How can an antibody grip a surface where acidic and basic side chains sit side by side, with only a few hydrophobic residues among them? A charge that attracts one neighbour may repel the next, and burying any charge costs it the water around it. This is the problem posed by a patch of helices and loops on a core-binding (CB) domain-containing protein from Marinobacter. All structures and binding effects described here are predicted by computation, not measured.

Target sequence: MSKSPFLQSVRTEIRTKQYSYRTEKTYLYWVRQFILFNDKKHPEVMGNREIERFLNHLAVNRGVSPATQNQALCAIIFLYKNVLKREIENLHYKMSKTPRRILFATLLPPSY

Starting antibody Fv: VH: QVQLVQSGAEVKKPGASVKVSCKASGYTFTKHQMNWVRQAPGQGLEWMGEIGLRTGKTYYDEKFQGRVTMTRDTSISTAYMELSRLRSDDTAVYYCARLGTSGYSSFDYWGQGTTVTVSS VL: DIQMTQSPSFLSASVGDRVTITCRASQSVSKGVAWYQQKPEKAPKRLIYKASTLSSGVPSRFSGSGSGTEFTLTISSLQPEDFATYYCQQNQYSPLTFGQGTKLEIK

Structure prediction before any mutation:
């Protein structure tokens, strides 16, 4: 993973911004998953359609939590804005639903 | 040199299906997604959908959803588009088009086109 | 779906003229526009991608500009071989959509 020249450039940018190690691991994970999901296309040739498809996949097919989907979104926005110097706007995607069981949900406040 | 060579012209009756092939050469087949675009006589270009040749993942324009199937055979570097329940307004030239490796999802090479005529 | 509207639909010009074709998107597509040239009974050929990047092997008389919703293709000095129909395409959003085309006729 970290041996890819492109992923190494992402790591360097994260470290230049002095982000935490947890953020570095999370962002590199999501950038890798995004690339693999889209046929290993380089992020430079991807855009809204690939991002929206990936986020929809996380919500619908993988059933991830809203917090997890937001992590993926943040990593992808960082990738485009900071590494590729390209703004991504007007994303339209399906929001993840909260995957909670009723018994535990009645004892805790709703969460994201 | 990059080439996309499509199968020959087809004449079909309404209700039939057609399967158009697109054989790629001159590059690593799975490094590029394949797109299908059609053009009715005297009309403009209409995107039908795309297939990722490594994963086989497909995305279709809603108007073709349920009638179109895009597949590939990586062992012979060939992509396929099948359109079912043909109607007379499916008469068109069908193109395969390769997604380039730079720039926003644009088509750097095109097949020669396959004419599909649907008539009674 | 994003509608791409080209103008003009038909254009007649002389060899040596400067020609400009405009394409407007119904919402912002950033730099996600390509331009194609199609000659009669031939497949389209990509001229410009990423709004302004010239494709390899395309003559330098072709240029593209724009971002967001308005894009132009310019031919700085029209040649006889430029007789064709020109299409813009947005590729920022799915489904990919093309303009209706501009038929360029050489006088």
């Amino acid at each position: 993973m970290s041996k890819s020249p492109f992923l190494q450039s992402v790591r360097t940018e994260i470290r230049t911004k002095q982000y935490s190690y947890r953020t570095e691991k999370t962002y590199l994970y999501w950038v890798r998953q995004f690339i693999l999901f889209n046929d290993k296309k380089h992020p430079e040739v991807m855009g809204n359609r690939e991002i929206e498809r990936f986020l929809n996949h996380l919500a619908v097919n993988r059933g991830v939590s809203p917090a997890t989907q937001n992590q993926a979104l943040c990593a992808i926005i960082f990738l485009y804005k900071n590494v590729l110097k390209r703004e991504i706007e007007n994303l339209h995607y399906k929001m993840s639903k909260t995957p909670r069981r009723i018994l535990f949900a009645t004892l805790l406040p709703p969460s994201y | 040199q990059v080439q996309l060579v499509q199968s020959g012209a087809e004449v079909k009756k309404p209700g039939a299906s057609v399967k158009v092939s697109c054989k790629a050469s001159g590059y690593t087949f799975t490094k590029h997604q394949m797109n299908w675009v059609r053009q009715a006589p005297g009309q403009g270009l209409e995107w039908m959908g795309e297939i990722g040749l490594r994963t086989g993942k497909t995305y279709y324009d809603e108007k073709f959803q349920g009638r179109v199937t895009m597949t590939r055979d990586t062992s012979i570097s060939t992509a396929y588009m099948e359109l079912s329940r043909l109607r007379s307004d499916d008469t068109a030239v069908y193109y395969c088009a390769r997604l380039g490796t730079s720039g926003y999802s644009s088509f750097d090479y095109w097949g020669q086109g396959t004419t599909v005529t649907v008539s009674s | 779906d994003i509608q791409m509207t080209q103008s003009p639909s038909f254009l007649s010009a002389s060899v040596g003229d400067r020609v400009t074709i405009t394409c407007r998107a119904s919402q912002s597509v950033s730099k996600g526009v390509a331009w194609y040239q199609q000659k009669p009974e031939k497949a389209p050929k990509r001229l410009i991608y990423k709004a302004s990047t010239l494709s390899s092997g395309v003559p330098s008389r072709f240029s593209g500009s724009g971002s967001g919703t308005e894009f132009t293709l310019t031919i700085s000095s029209l040649q006889p071989e430029d007789f064709a129909t020109y299409y813009c395409q947005q590729n920022q959003y799915s489904p990919l959509t093309f303009g209706q085309g501009t038929k360029l006729e050489i006088k």

Residues are numbered sequentially along each chain, not by an antibody scheme. Each mutant is made from, and compared with, the best design so far, and only edits that improve on it are carried forward.

Q: What does light-chain Y93R do in CDR-L3?

A: Predicted binding is essentially unchanged. The tyrosine lies against target N48 and hydrogen-bonds to it. Arginine instead forms a salt bridge with target E52 and hydrogen bonds to H92 and the N90 backbone, apparently an even trade.

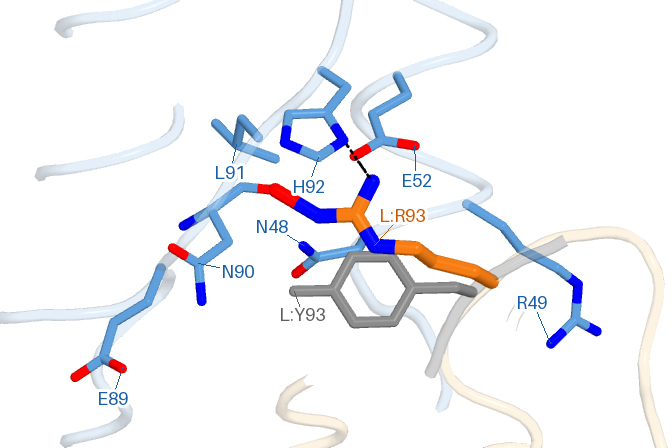
Light-chain Y93R near target N48, E52, N90 and H92, with the old side chain gray, the new one orange and target residues blue. Throughout, dashed lines are the polar contacts of just the one model drawn; some don't hold up in repeat predictions, and the text doesn't count them.

Q: How does heavy-chain T101S fare in CDR-H3?

A: Computed binding stays about level. Both side chains only graze target V45, so the lost methyl group probably contributes little.

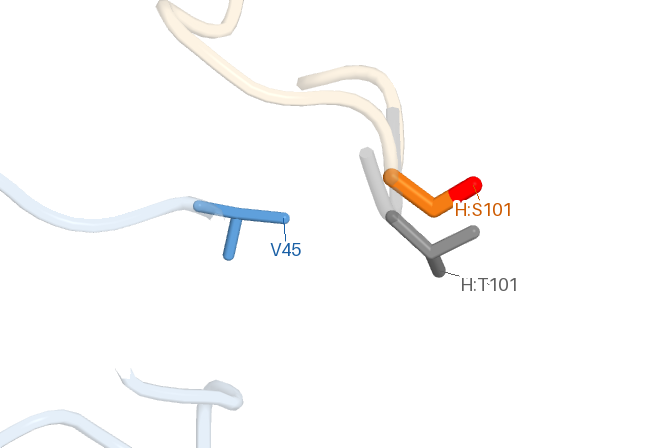
Heavy-chain T101S beside target V45.

Q: What follows from heavy-chain R54L in CDR-H2?

A: Predicted binding is improved, and the edit is kept. Both residues rest against target D39 and K40 and hydrogen-bond to D39 through their backbone. Arginine, however, puts a positive charge close to K40. Leucine likely removes that repulsion while preserving the packing.

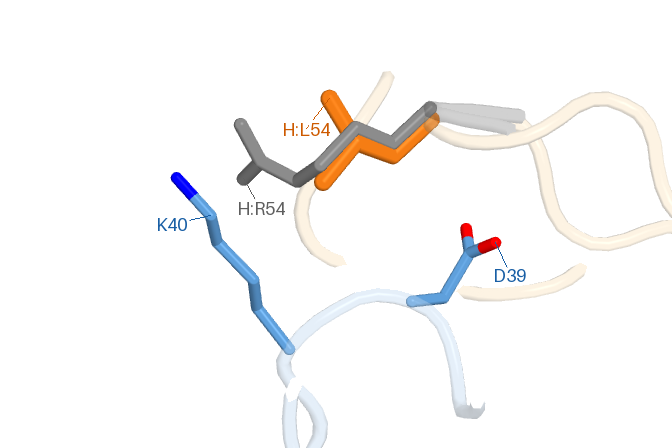
Heavy-chain R54L beside target D39 and K40.

Q: What about heavy-chain L54K at the same position?

A: Computed binding goes down sharply. The backbone bond to target D39 survives, but lysine gives up the packing on D39 and K40 and returns a positive charge to the vicinity of K40. Light-chain Y93 also loses contacts. Both basic residues trail leucine, which supports the repulsion argument.

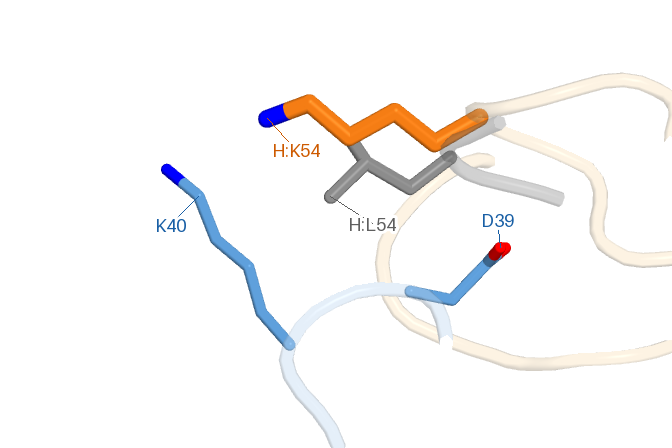
Heavy-chain L54K with target D39 and K40.

Q: How does heavy-chain T101I compare?

A: Predicted affinity is about the same. Isoleucine is larger and more hydrophobic than threonine, yet it still only brushes target V45.

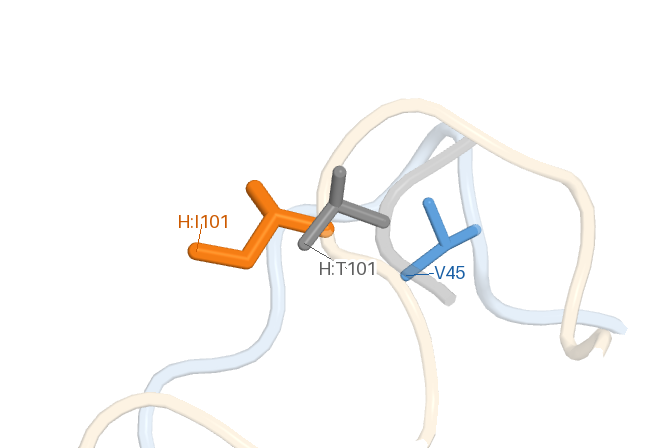
Heavy-chain T101I next to target V45.

Q: What happens with heavy-chain G103Y in CDR-H3?

A: Computed binding goes up, making this the best design so far. Glycine scarcely reaches target E44 and V45, whereas tyrosine settles against V45, M46 and R86. The added packing seems to outweigh hydrogen bonds lost by heavy-chain S105 and light-chain Y93.

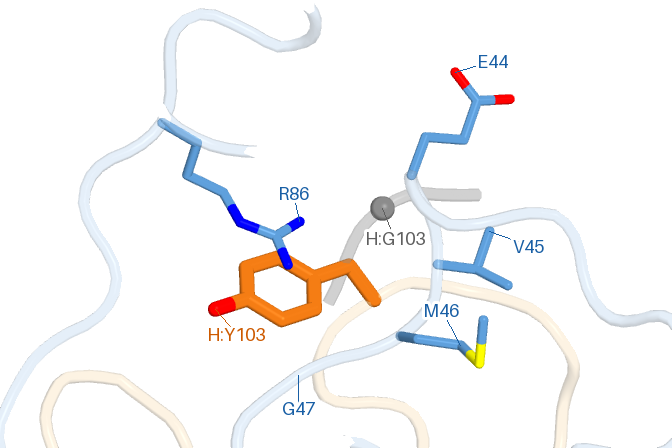
Heavy-chain G103Y among target V45, M46 and R86.

Q: What is the effect of heavy-chain S102E, next door?

A: Predicted affinity is higher, and the edit is carried forward. Direct contacts do not explain this, since both residues merely skim target V45. The benefit may be indirect, as heavy-chain S105 gains hydrogen bonds to target R49.

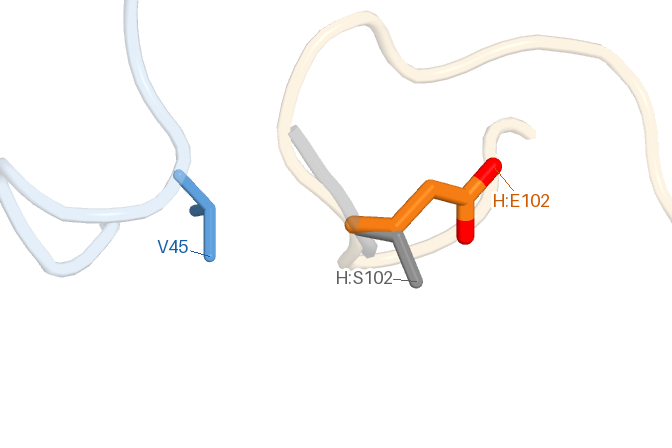
Heavy-chain S102E near target V45.

Q: How does heavy-chain Q33D fare in CDR-H1?

A: It leaves predicted binding about unchanged. Glutamine leans on target K41. Aspartate forms a salt bridge with that lysine but also sits near the target's acidic D39, so attraction and repulsion may cancel.

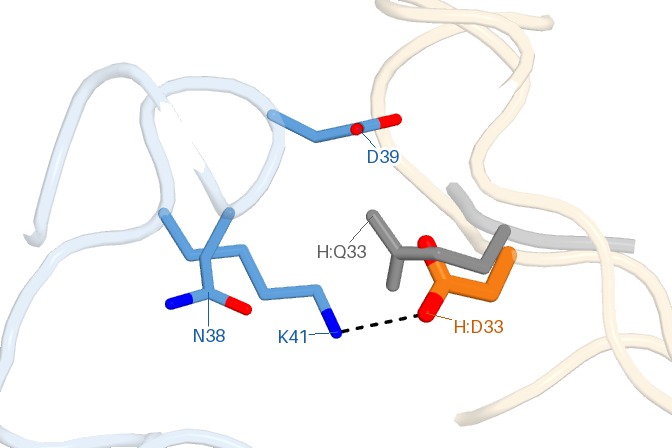
Heavy-chain Q33D with target D39 and K41.

Q: What does heavy-chain Y103L do?

A: Computed binding holds steady, so tyrosine stays. Leucine loses contact with target M46 but still covers V45 and R86, suggesting that an aromatic ring is optional here.

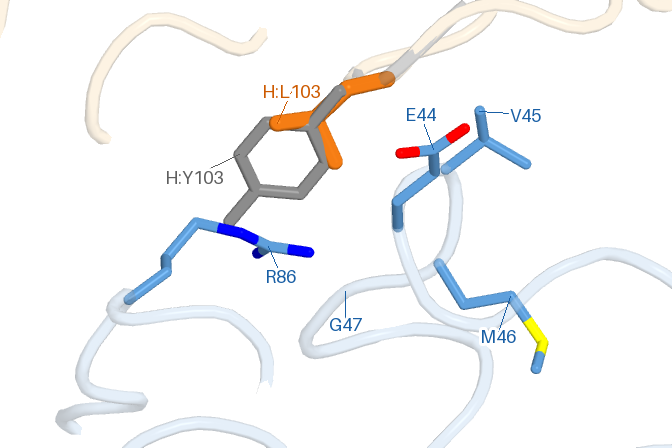
Heavy-chain Y103L near target V45, M46 and R86.

Q: What comes of heavy-chain K57F in CDR-H2?

A: The edit is expected neither to help nor to hurt. Lysine already lies against target F37. Phenylalanine keeps that contact and adds target H57, to no evident benefit.

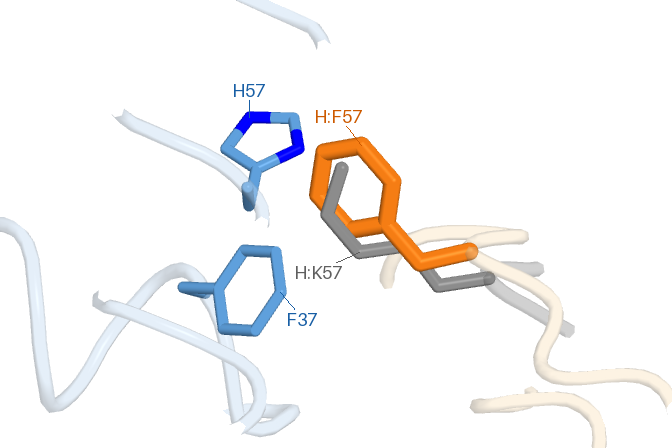
Heavy-chain K57F beside target F37 and H57.

Q: How does heavy-chain Y103D compare?

A: Predicted binding is greatly reduced. Tyrosine's packing against target V45, M46 and R86 shrinks to a glancing contact with V45, and hydrogen bonds to target R49 disappear elsewhere. A short, charged side chain seems a poor substitute for the nonpolar bulk of tyrosine or leucine.

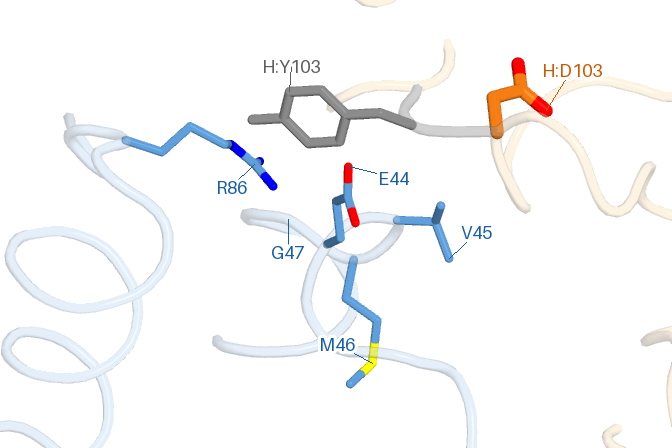
Heavy-chain Y103D with target V45, M46 and R86.

Q: What happens with heavy-chain E102W?

A: Predicted affinity is much lower. Despite its size, tryptophan only grazes target E44 and V45. Heavy-chain S105 loses its hydrogen bonds to target R49, although heavy-chain E50 gains a salt bridge there. Glutamate may suit the loop's shape or electrostatics better than serine or tryptophan, but the contacts leave the size of the drop unexplained.

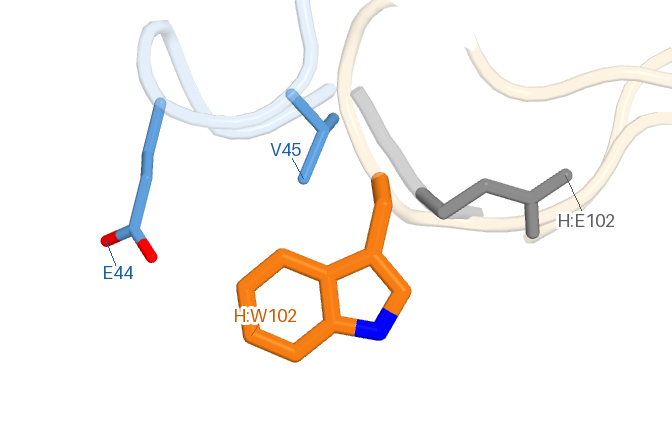
Heavy-chain E102W near target E44 and V45.

Q: What is the effect of heavy-chain T55H in CDR-H2?

A: This edit is expected to hurt. Histidine keeps the packing and backbone bond to target D39, but swaps threonine's side-chain hydrogen bond to D39 for one to the backbone of target L36. The small hydroxyl is probably the better fit beside the carboxylate.

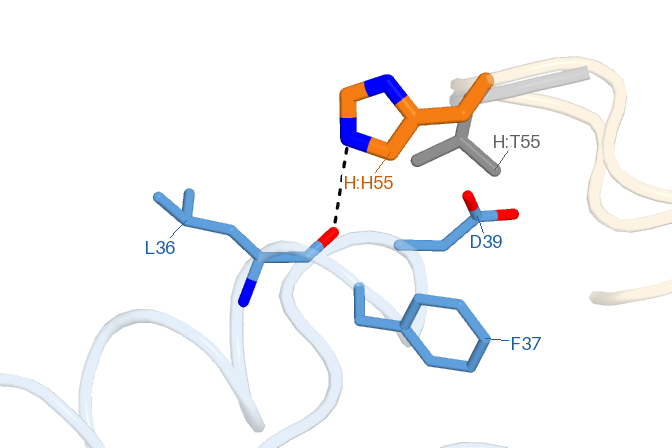
Heavy-chain T55H beside target L36, F37 and D39.

Q: What does light-chain S94D do in CDR-L3?

A: Predicted binding is improved, and this mutant becomes the best design so far. Serine hydrogen-bonds to target R53, while aspartate forms salt bridges with both R49 and R53. Heavy-chain E50 also gains a bridge to R49. Pairing acids with these arginines appears to outweigh the hydrogen bonds to R49 lost by heavy-chain S105 and light-chain N91.

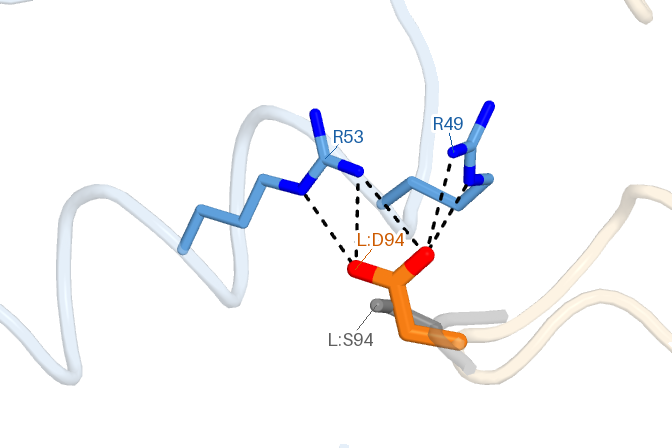
Light-chain S94D with target R49 and R53.

Q: And light-chain D94Y?

A: Computed binding falls steeply. Tyrosine lies against target R53 and hydrogen-bonds to it, but the salt bridges to R49 and R53 vanish, both here and at heavy-chain E50. With neutral serine also behind aspartate, charge looks like the deciding feature.

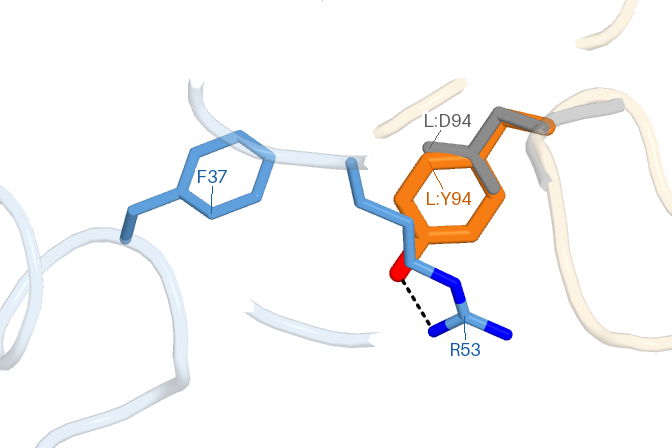
Light-chain D94Y near target F37 and R53, with the old binder laid onto the new pose.

Q: How does heavy-chain G52T fare in CDR-H2?

A: Predicted affinity is lower. Glycine hardly meets target D39, and threonine adds a hydrogen bond to it. However, heavy-chain Q33 loses its hydrogen bond and packing with target K41, so the added side chain may disturb the neighbouring fit.

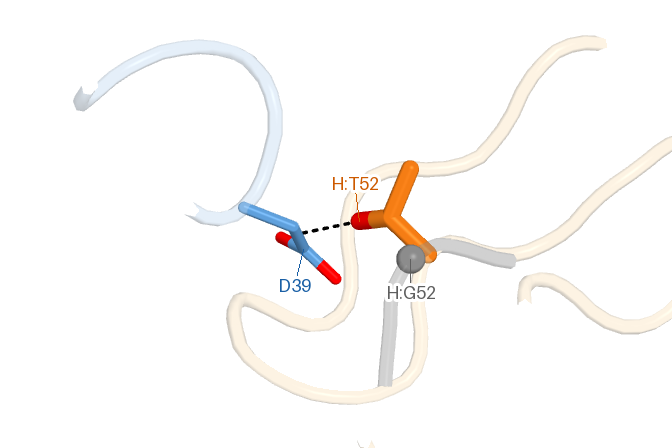
Heavy-chain G52T beside target D39.

Q: What follows from light-chain S30N in CDR-L1?

A: Computed binding is about unchanged. Serine hydrogen-bonds to target E89, while asparagine finds no lasting contact, suggesting that this bond is dispensable.

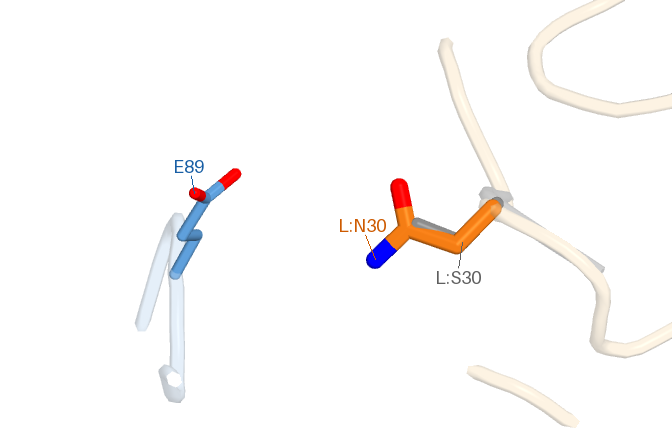
Light-chain S30N near target E89.

Q: What happens with light-chain Y93F?

A: Predicted affinity stays much the same, and tyrosine is retained. Phenylalanine still touches target N48 but loses the packing against E52 and H92 and the hydrogen bond to the N90 backbone. As with arginine, the position seems tolerant.

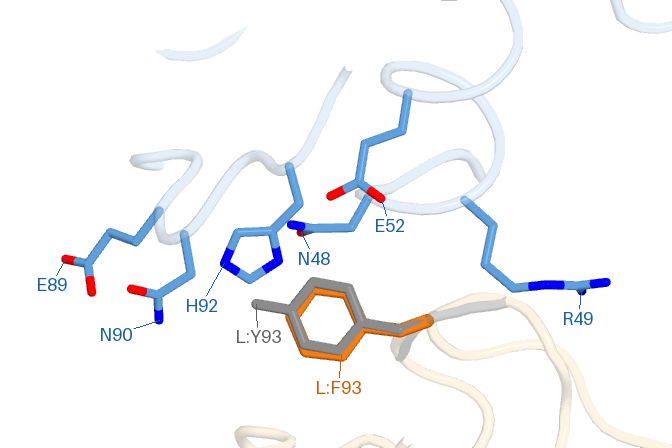
Light-chain Y93F among target N48, E52, N90 and H92.

The best design overall combines heavy-chain R54L/S102E/G103Y with light-chain S94D. Its predicted binding is greatly improved over the start, and its interface is modelled with confidence.

Final sequence: VH: QVQLVQSGAEVKKPGASVKVSCKASGYTFTKHQMNWVRQAPGQGLEWMGEIGLLTGKTYYDEKFQGRVTMTRDTSISTAYMELSRLRSDDTAVYYCARLGTEYYSSFDYWGQGTTVTVSS VL: DIQMTQSPSFLSASVGDRVTITCRASQSVSKGVAWYQQKPEKAPKRLIYKASTLSSGVPSRFSGSGSGTEFTLTISSLQPEDFATYYCQQNQYDPLTFGQGTKLEIK

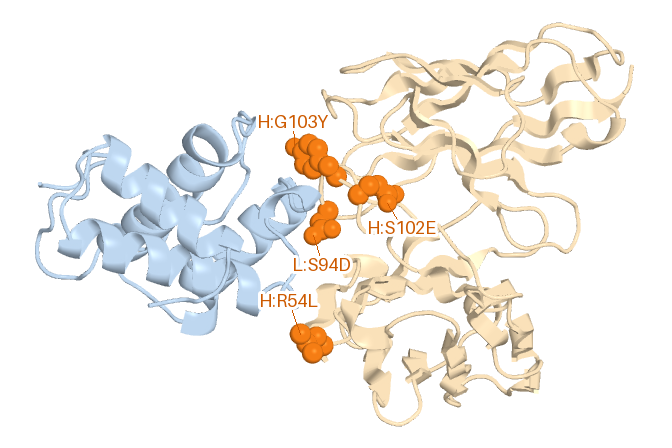
The whole final complex, with the target pale blue, the binder pale orange and side chains that differ from the start as orange spheres.

Against this target, the predictions favor charge matched to each small neighbourhood. Target R49 and R53 call for acids, supplied by light-chain D94 and heavy-chain E50. Around target D39 and K40, the preference is for uncharged residues: leucine at heavy-chain 54, threonine's hydroxyl at 55, and glycine at 52, which appears to let heavy-chain Q33 reach target K41. The target's V45, M46 and R86 patch suits a large, mostly nonpolar side chain such as tyrosine or leucine at heavy-chain 103. Glutamate is favored at heavy-chain 102, for less certain reasons.

The choices expected to hurt are a positive charge at heavy-chain 54, aspartate at 103, tryptophan at 102, histidine at 55, threonine at 52, and removal of the acid at light-chain 94. Heavy-chain 33, 57 and 101 and light-chain 30 and 93 accept the edits tried with little change in predicted binding, even where a new salt bridge or packing contact appears.